# Designing a minibinder for glucosamine 6-phosphate N-acetyltransferase

The target is glucosamine 6-phosphate N-acetyltransferase, an enzyme of amino sugar metabolism, from red algae of the Rhodymeniophycidae. Its site combines helices and loops, with hydrophobic side chains set among charged ones and exposed backbone.

Target sequence: MAEIRIRAVEAEDGDNGFFKILSQLTHAPVVPRAKFAELVRKERADGSRTTIVAVTAEGSVVATGAVMMEHKYIRGGGICGHIEDIVVDSEFRKAQLGKKIISKLVEISREKGCYKVILDCAEDNAPFYEKCGFEKKECQMALYF

Starting binder, 71 residues: SGKTPEEIARLVERATSTYLTRLNGFELDLDLDLDEAGDDPERLSAARAEFAGRVENARRAYIQALREAFQ

Computed backbone of the complex, before any changes:
Amino acid sequence: MAEIRIRAVEAEDGDNGFFKILSQLTHAPVVPRAKFAELVRKERADGSRTTIVAVTAEGSVVATGAVMMEHKYIRGGGICGHIEDIVVDSEFRKAQLGKKIISKLVEISREKGCYKVILDCAEDNAPFYEKCGFEKKECQMALYF
Amino acid sequence: SGKTPEEIARLVERATSTYLTRLNGFELDLDLDLDEAGDDPERLSAARAEFAGRVENARRAYIQALREAFQ
């Protein structure tokens, strides 16, 4: 039985498949170790984004997801979490890692005081997120430059 | 067409990312459906058929987006 651990991203993850699994979603070239370490340090110091990974006992990254904290003036300075970049290595489909990553990000959002957590997805991806406890609300509007 | 090569490249990258993100979501959902189905052959077959249909629909949309990028 493979042991999978979910934790905050670390600089070594860039050398152990982090960018490989992100490339399943979009263009995600490997960021050199020194630059990636700087980005991870900034993320931790800033606190506005939390990136987590699922790793094997050997240190291979097999899933990731992130949540960003949107500080608002409504609701007395409320915080809304925005989940982004959920991906699971296509070779780990039987571990329910997608749901586990989402659950951890929701937990992190509650711990940070968010009054809600949102995400955007294609309509035909909604069934997965509904099984994770989300409900359809509104649509995303984008303007590209 | 009137589009620059750079514009076409951006449209292709966007279409590809959209397609791959949809496929990723279909795989995440299939994983949950297969786990819930256990050893039930009818539920396993239904889950795989639904996944295949979603993939085919997304593939058609992707091809169309590529055609539009090159117009």

Every structure and every shift in binding described here comes from computational prediction, with nothing measured at the bench. Each design modifies the best one so far, called the parent. Changes are always in the binder, in its first helix unless noted, and the residues they contact are the target's.

## The ends of the contact surface

Design 1 combines Arg14Thr and Glu27Ala. Arg14 rests against target Tyr144, while Glu27 only grazes Ser90. Predicted affinity is far lower, and the binder cannot be placed reliably. Either change could be responsible.

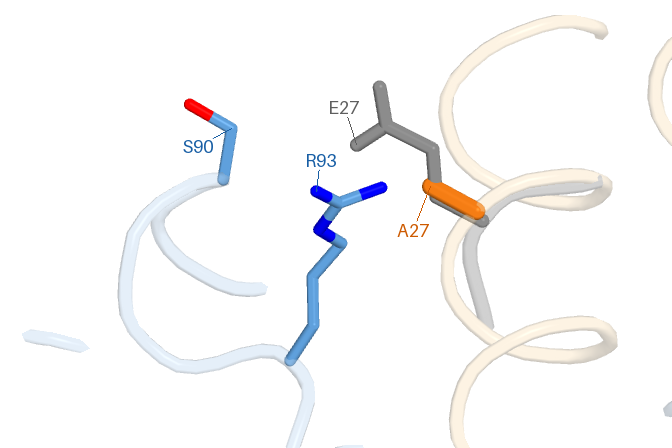
Glu27Ala, overlaid on the parent's pose, with the old side chain gray, the new one orange, and target Ser90 and Arg93 blue. The close-ups each come from a single predicted structure, whose polar contacts are dashed; the text goes by what most predictions agree on, which may be fewer bonds.

Design 2 pairs Arg14Leu, at the Tyr144 contact, with Asp35Tyr, where the aspartate hydrogen-bonds to target Gln96. It ranks lower. Leucine still meets Tyr144, and tyrosine lies against Lys94 and Gln96 without the hydrogen bond. Binder Ser17 also loses its bonds to target Leu25 and Thr26, so the added packing may not repay the polar losses.

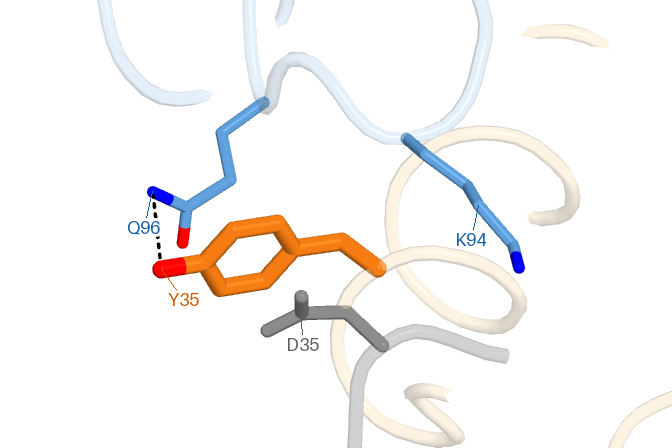
Asp35Tyr beside target Lys94 and Gln96.

Design 3, Asp33Pro, replaces a residue that forms a salt bridge with target Lys131. Computed binding goes down sharply, leaving no dependable pose. Proline lacks a backbone amide hydrogen and probably distorts the helix.

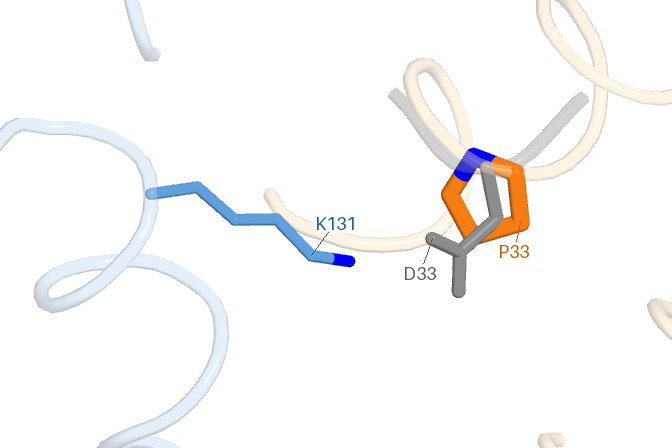
Asp33Pro with target Lys131.

## The middle of the first helix and its surroundings

Design 4 makes Arg22His. The arginine touches target Ala122, forms a salt bridge with Asp124 and bonds through its backbone to Asn125. The design scores below the parent. Histidine keeps only the Ala122 contact, though binder Thr21 picks up a backbone bond to Asn125. Losing the charge pair plausibly hurts in this parent.

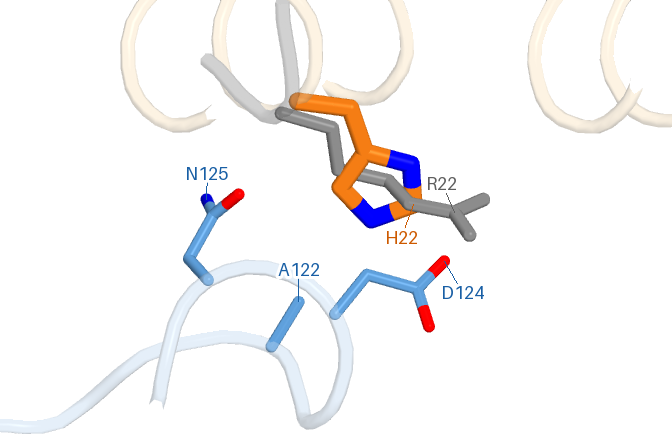
Arg22His with target Ala122, Asp124 and Asn125.

Design 5 joins Asn24Val with Arg54Tyr in the second helix. Asn24 sits against target Leu25 and Val87 and bonds to the Ile86 backbone; Arg54 touches Pro127. The modelled interaction gets much weaker, with no trustworthy placement. Valine's side chain cannot hydrogen-bond and suits helices poorly, a possible explanation, although this design does not separate the changes.

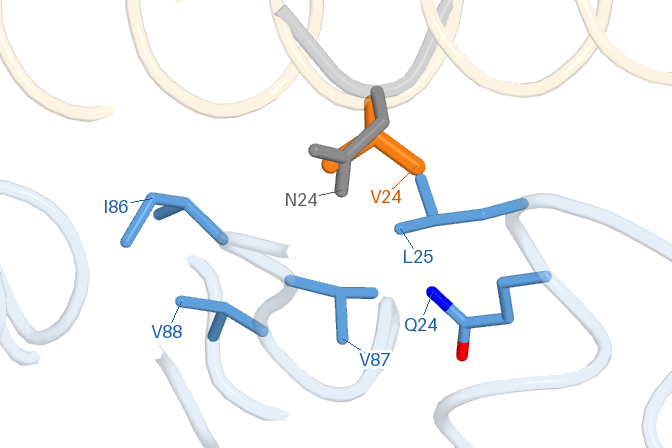
Asn24Val, overlaid on the parent's pose, near target Leu25, Ile86 and Val87.

Design 6 tries Arg22Gln on the arginine facing target Ala122, Asp124 and Asn125. Predicted affinity is lower. Glutamine retains just the backbone bond to Asn125, again suggesting that the salt bridge helps this parent.

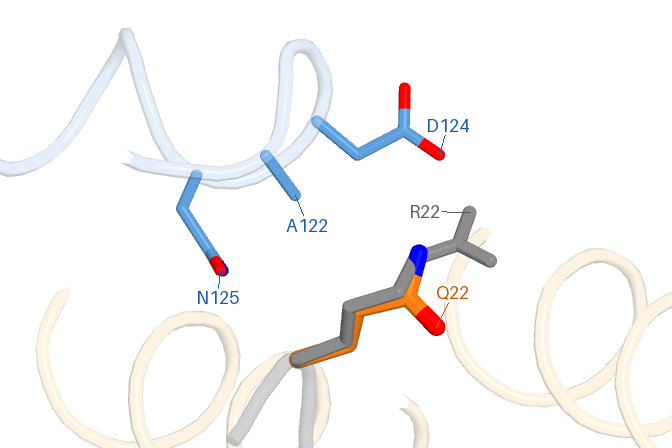
Arg22Gln with target Ala122, Asp124 and Asn125.

Design 7 makes Gly25Phe, where glycine scarcely reaches target Asn125 and Phe128. Computed binding goes up, and this becomes the parent. The ring nestles among Ile86, Asn125, Phe128 and Tyr129, probably filling a largely hydrophobic space that glycine leaves empty. Binder Asn24 now bonds to target Arg93 and the Val88 backbone instead of Ile86.

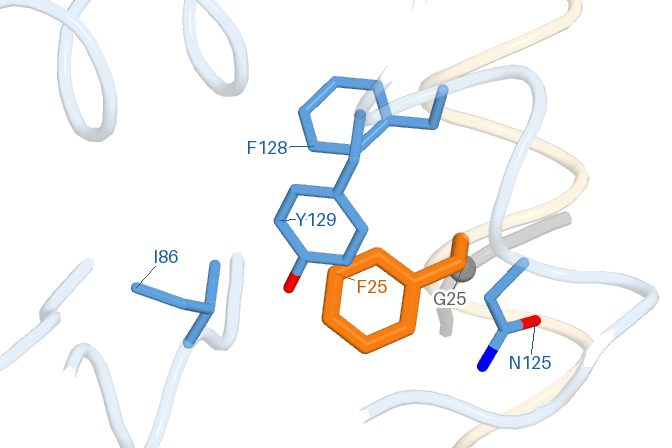
Gly25Phe among target Ile86, Asn125, Phe128 and Tyr129.

Design 8 combines Arg22Pro and Phe26His. Both old residues meet target Asp124, arginine through a salt bridge and phenylalanine through packing. It ranks far lower. His26 adds a bond to the Asp124 backbone, but Pro22 only brushes Asn125, and binder Ser17 and Leu20 let go of target Leu25. Helix distortion by proline is a plausible, unisolated cause.

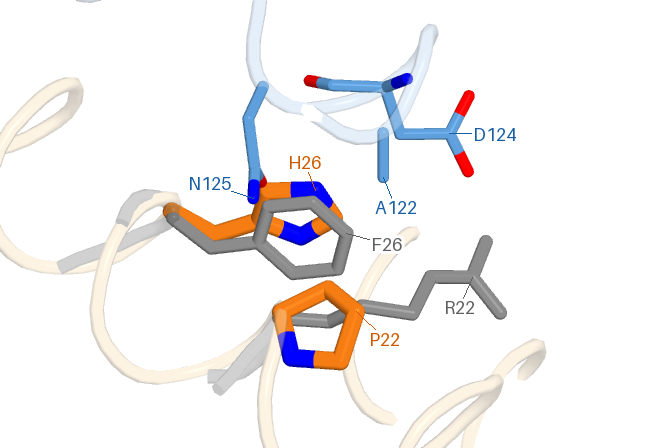
Arg22Pro and Phe26His near target Ala122, Asp124 and Asn125.

Design 9, Arg54Lys, alters the second helix's contact with target Pro127. Predicted affinity is essentially unchanged, and the parent stays. Lysine leaves Pro127 and merely skims Asp124, suggesting that the arginine's contact contributes little.

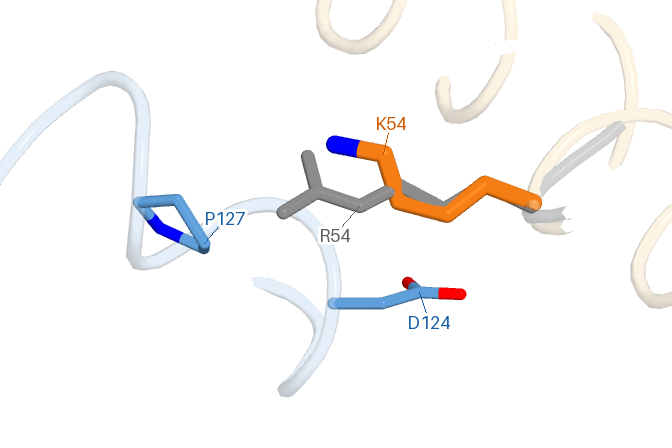
Arg54Lys with target Asp124 and Pro127.

Design 10 makes Arg22His and Phe25Tyr. Arg22 pairs with target Asp124, while Phe25 lies among Ile86, Asn125, Phe128 and Tyr129. The modelled interaction gets stronger, so both changes carry forward. His22 hydrogen-bonds to Asn125, and Tyr25 keeps the ring's contacts while bonding to Tyr129. Since Arg22His alone ranks lower in design 4, either its effect depends on its neighbours or the tyrosine outweighs its cost.

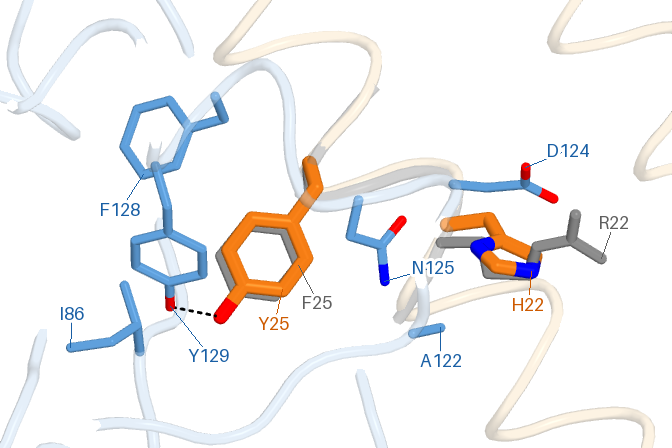
Arg22His and Phe25Tyr with target Ile86, Asp124, Asn125, Phe128 and Tyr129.

## The target's loop from Ile86 to Gln96

Design 11 makes Asn24Trp. The asparagine touches target Leu25 and bonds to Arg93 and the Val88 backbone. The result scores far below the parent. Tryptophan adds packing against Ile86 and Val87 and keeps the Val88 bond, but loses the one to Arg93. Binder Ser17 and Leu20 also lose contacts, so its bulk may displace the helix.

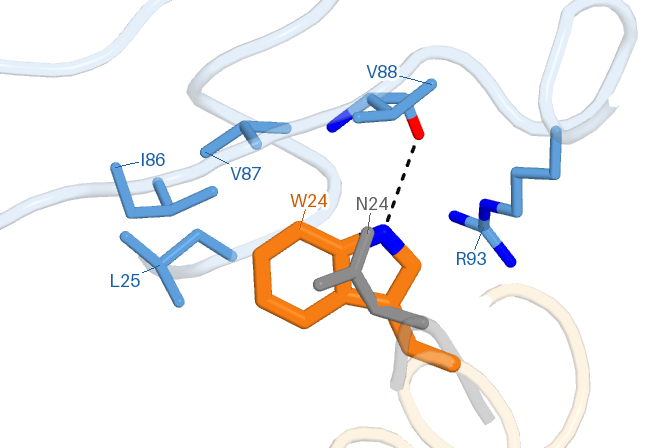
Asn24Trp against target Leu25, Ile86, Val87, Val88 and Arg93.

In design 12, Asp31Tyr replaces a residue that touches target Arg93 and Lys94 and bonds to the backbone of Ala95 and Gln96. Computed binding falls steeply, and no reliable pose emerges. A small carboxylate suits a loop's backbone amides, an arrangement that tyrosine probably cannot reproduce.

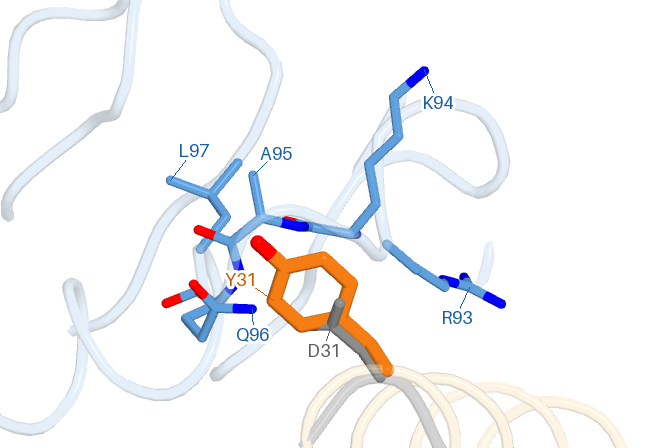
Asp31Tyr, overlaid on the parent's pose, beside target Arg93 through Leu97.

Design 13 combines Asn24Gln and Tyr25Phe. Asn24 bonds to target Val88 and Arg93, and Tyr25 to Tyr129. It ranks higher and becomes the parent. Binder Gln24 bonds to the backbone of both Ile86 and Val88 while touching Leu25, Val87 and Arg93. Phe25 keeps its packing without the hydroxyl's bond. Glutamine's extra reach may suit the loop, but neither change is tested alone.

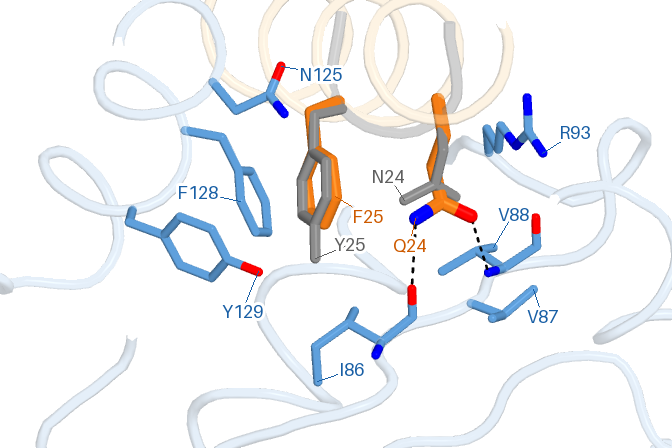
Asn24Gln and Tyr25Phe with target Ile86, Val88, Arg93, Phe128 and Tyr129.

## Between the loop and the target's Asp124 helix

Design 14 makes Phe26His and Asp35Gly, at residues lying against target Asp124 and Gln96 respectively. The modelled interaction gets weaker. His26 still meets Asp124, but Gly35 makes no lasting contact, and binder Asp29 and Asp31 lose some hydrogen bonding. Glycine may loosen the helix, though histidine could also contribute.

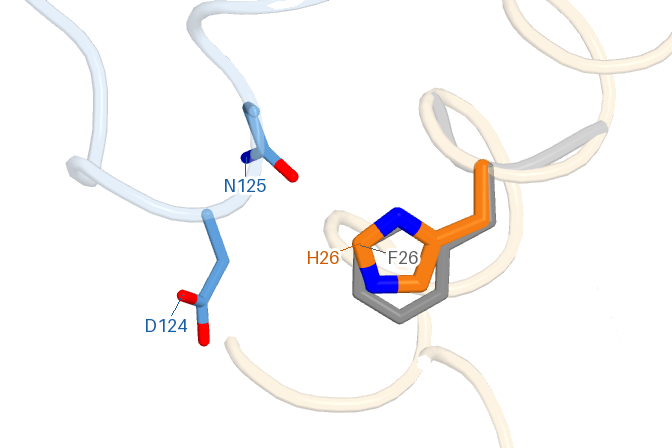
Phe26His beside target Asp124 and Asn125.

Design 15 pairs His22Gln with Asp31Leu. His22 bonds to target Asn125, and Asp31 to Ala95 and Gln96. Predicted affinity is much lower. Gln22 makes only glancing contacts, and Leu31 has no steady partner. As in design 12, losing the aspartate's loop bonds is a likely cause, though position 22 may share the cost.

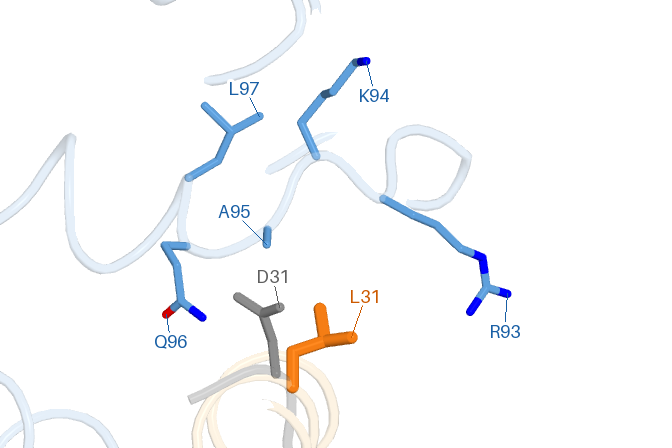
Asp31Leu beside target Arg93 through Leu97.

Design 16 makes Asp33Gln at the salt bridge to target Lys131. It scores about level with the parent and is not kept. Glutamine hardly reaches Lys131, so the bridge seems dispensable, supporting a backbone explanation for the proline in design 3.

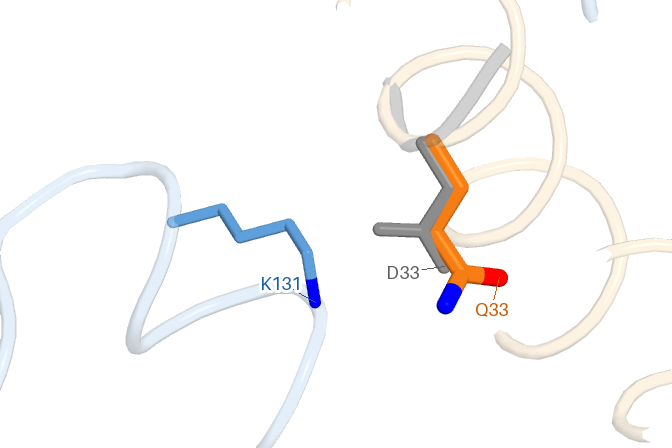
Asp33Gln with target Lys131.

Design 17 combines Asp29Thr and Arg54Tyr. Both old residues touch target Pro127; Asp29 also bonds to the Phe128 backbone and pairs with Lys131. Computed binding holds roughly steady, and the parent remains. Threonine keeps the backbone bond, Tyr54 meets Asp124, and binder Glu36 forms a possibly compensating salt bridge to Lys131. Tolerance of Tyr54 here points toward valine as the problem in design 5.

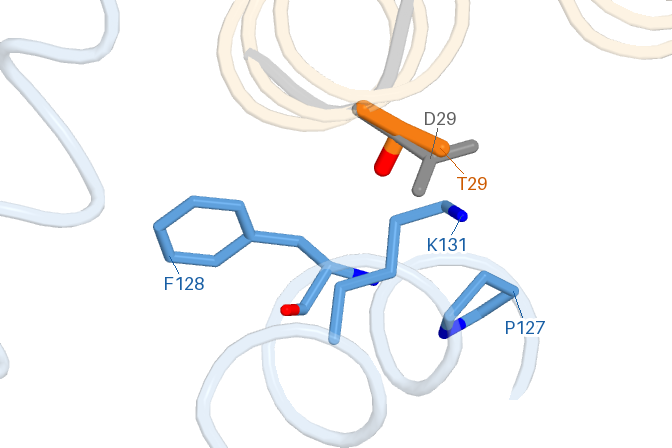
Asp29Thr with target Pro127, Phe128 and Lys131.

Design 18 makes Phe25Gln and Leu28Phe. Phe25 contacts target Ile86, Asn125, Phe128 and Tyr129, while Leu28 fits against Val88, Arg93, Gly98 and Phe128. It ranks far lower, with no credible placement. Glutamine may leave the hydrophobic space poorly filled, the larger residue at 28 may crowd its neighbours, or both.

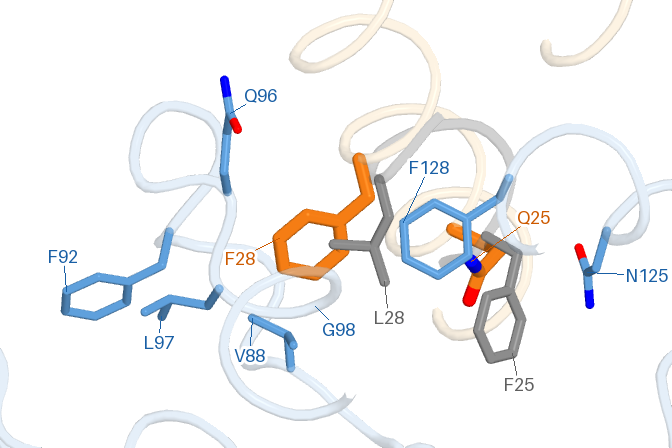
Phe25Gln and Leu28Phe near target Val88, Gly98, Asn125 and Phe128.

## The interface as a whole

Design 13 is the best overall. Carrying Arg22His, Asn24Gln and Gly25Phe, it ranks far higher than the start, and its interface is predicted with confidence.

Final binder: SGKTPEEIARLVERATSTYLTHLQFFELDLDLDLDEAGDDPERLSAARAEFAGRVENARRAYIQALREAFQ

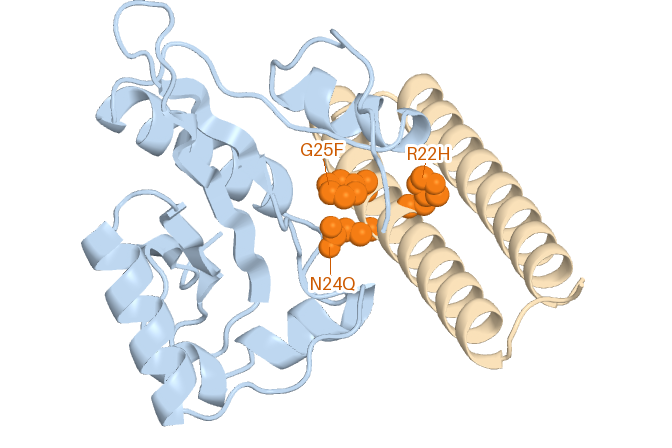
The final complex, with the target pale blue, the binder pale orange and side chains that differ from the start as orange spheres.

The predictions favor an aromatic ring at binder position 25, against target Ile86, Phe128 and Tyr129, with leucine retained at 28. They also favor polar side chains that bond to the target's loop backbone: an amide at 24, glutamine in the best design, and aspartate at 31. Position 22 appears to depend on context, with arginine reaching target Asp124 or histidine bonding to Asn125. Positions 29, 33 and 54 tolerate some substitution.

The same predictions argue against proline in the contact helix, tryptophan at 24 and tyrosine at 31. Less certainly, because they appear only in paired changes, they also disfavor valine at 24, glutamine at 25, phenylalanine at 28, leucine at 31 and the loss of Asp35.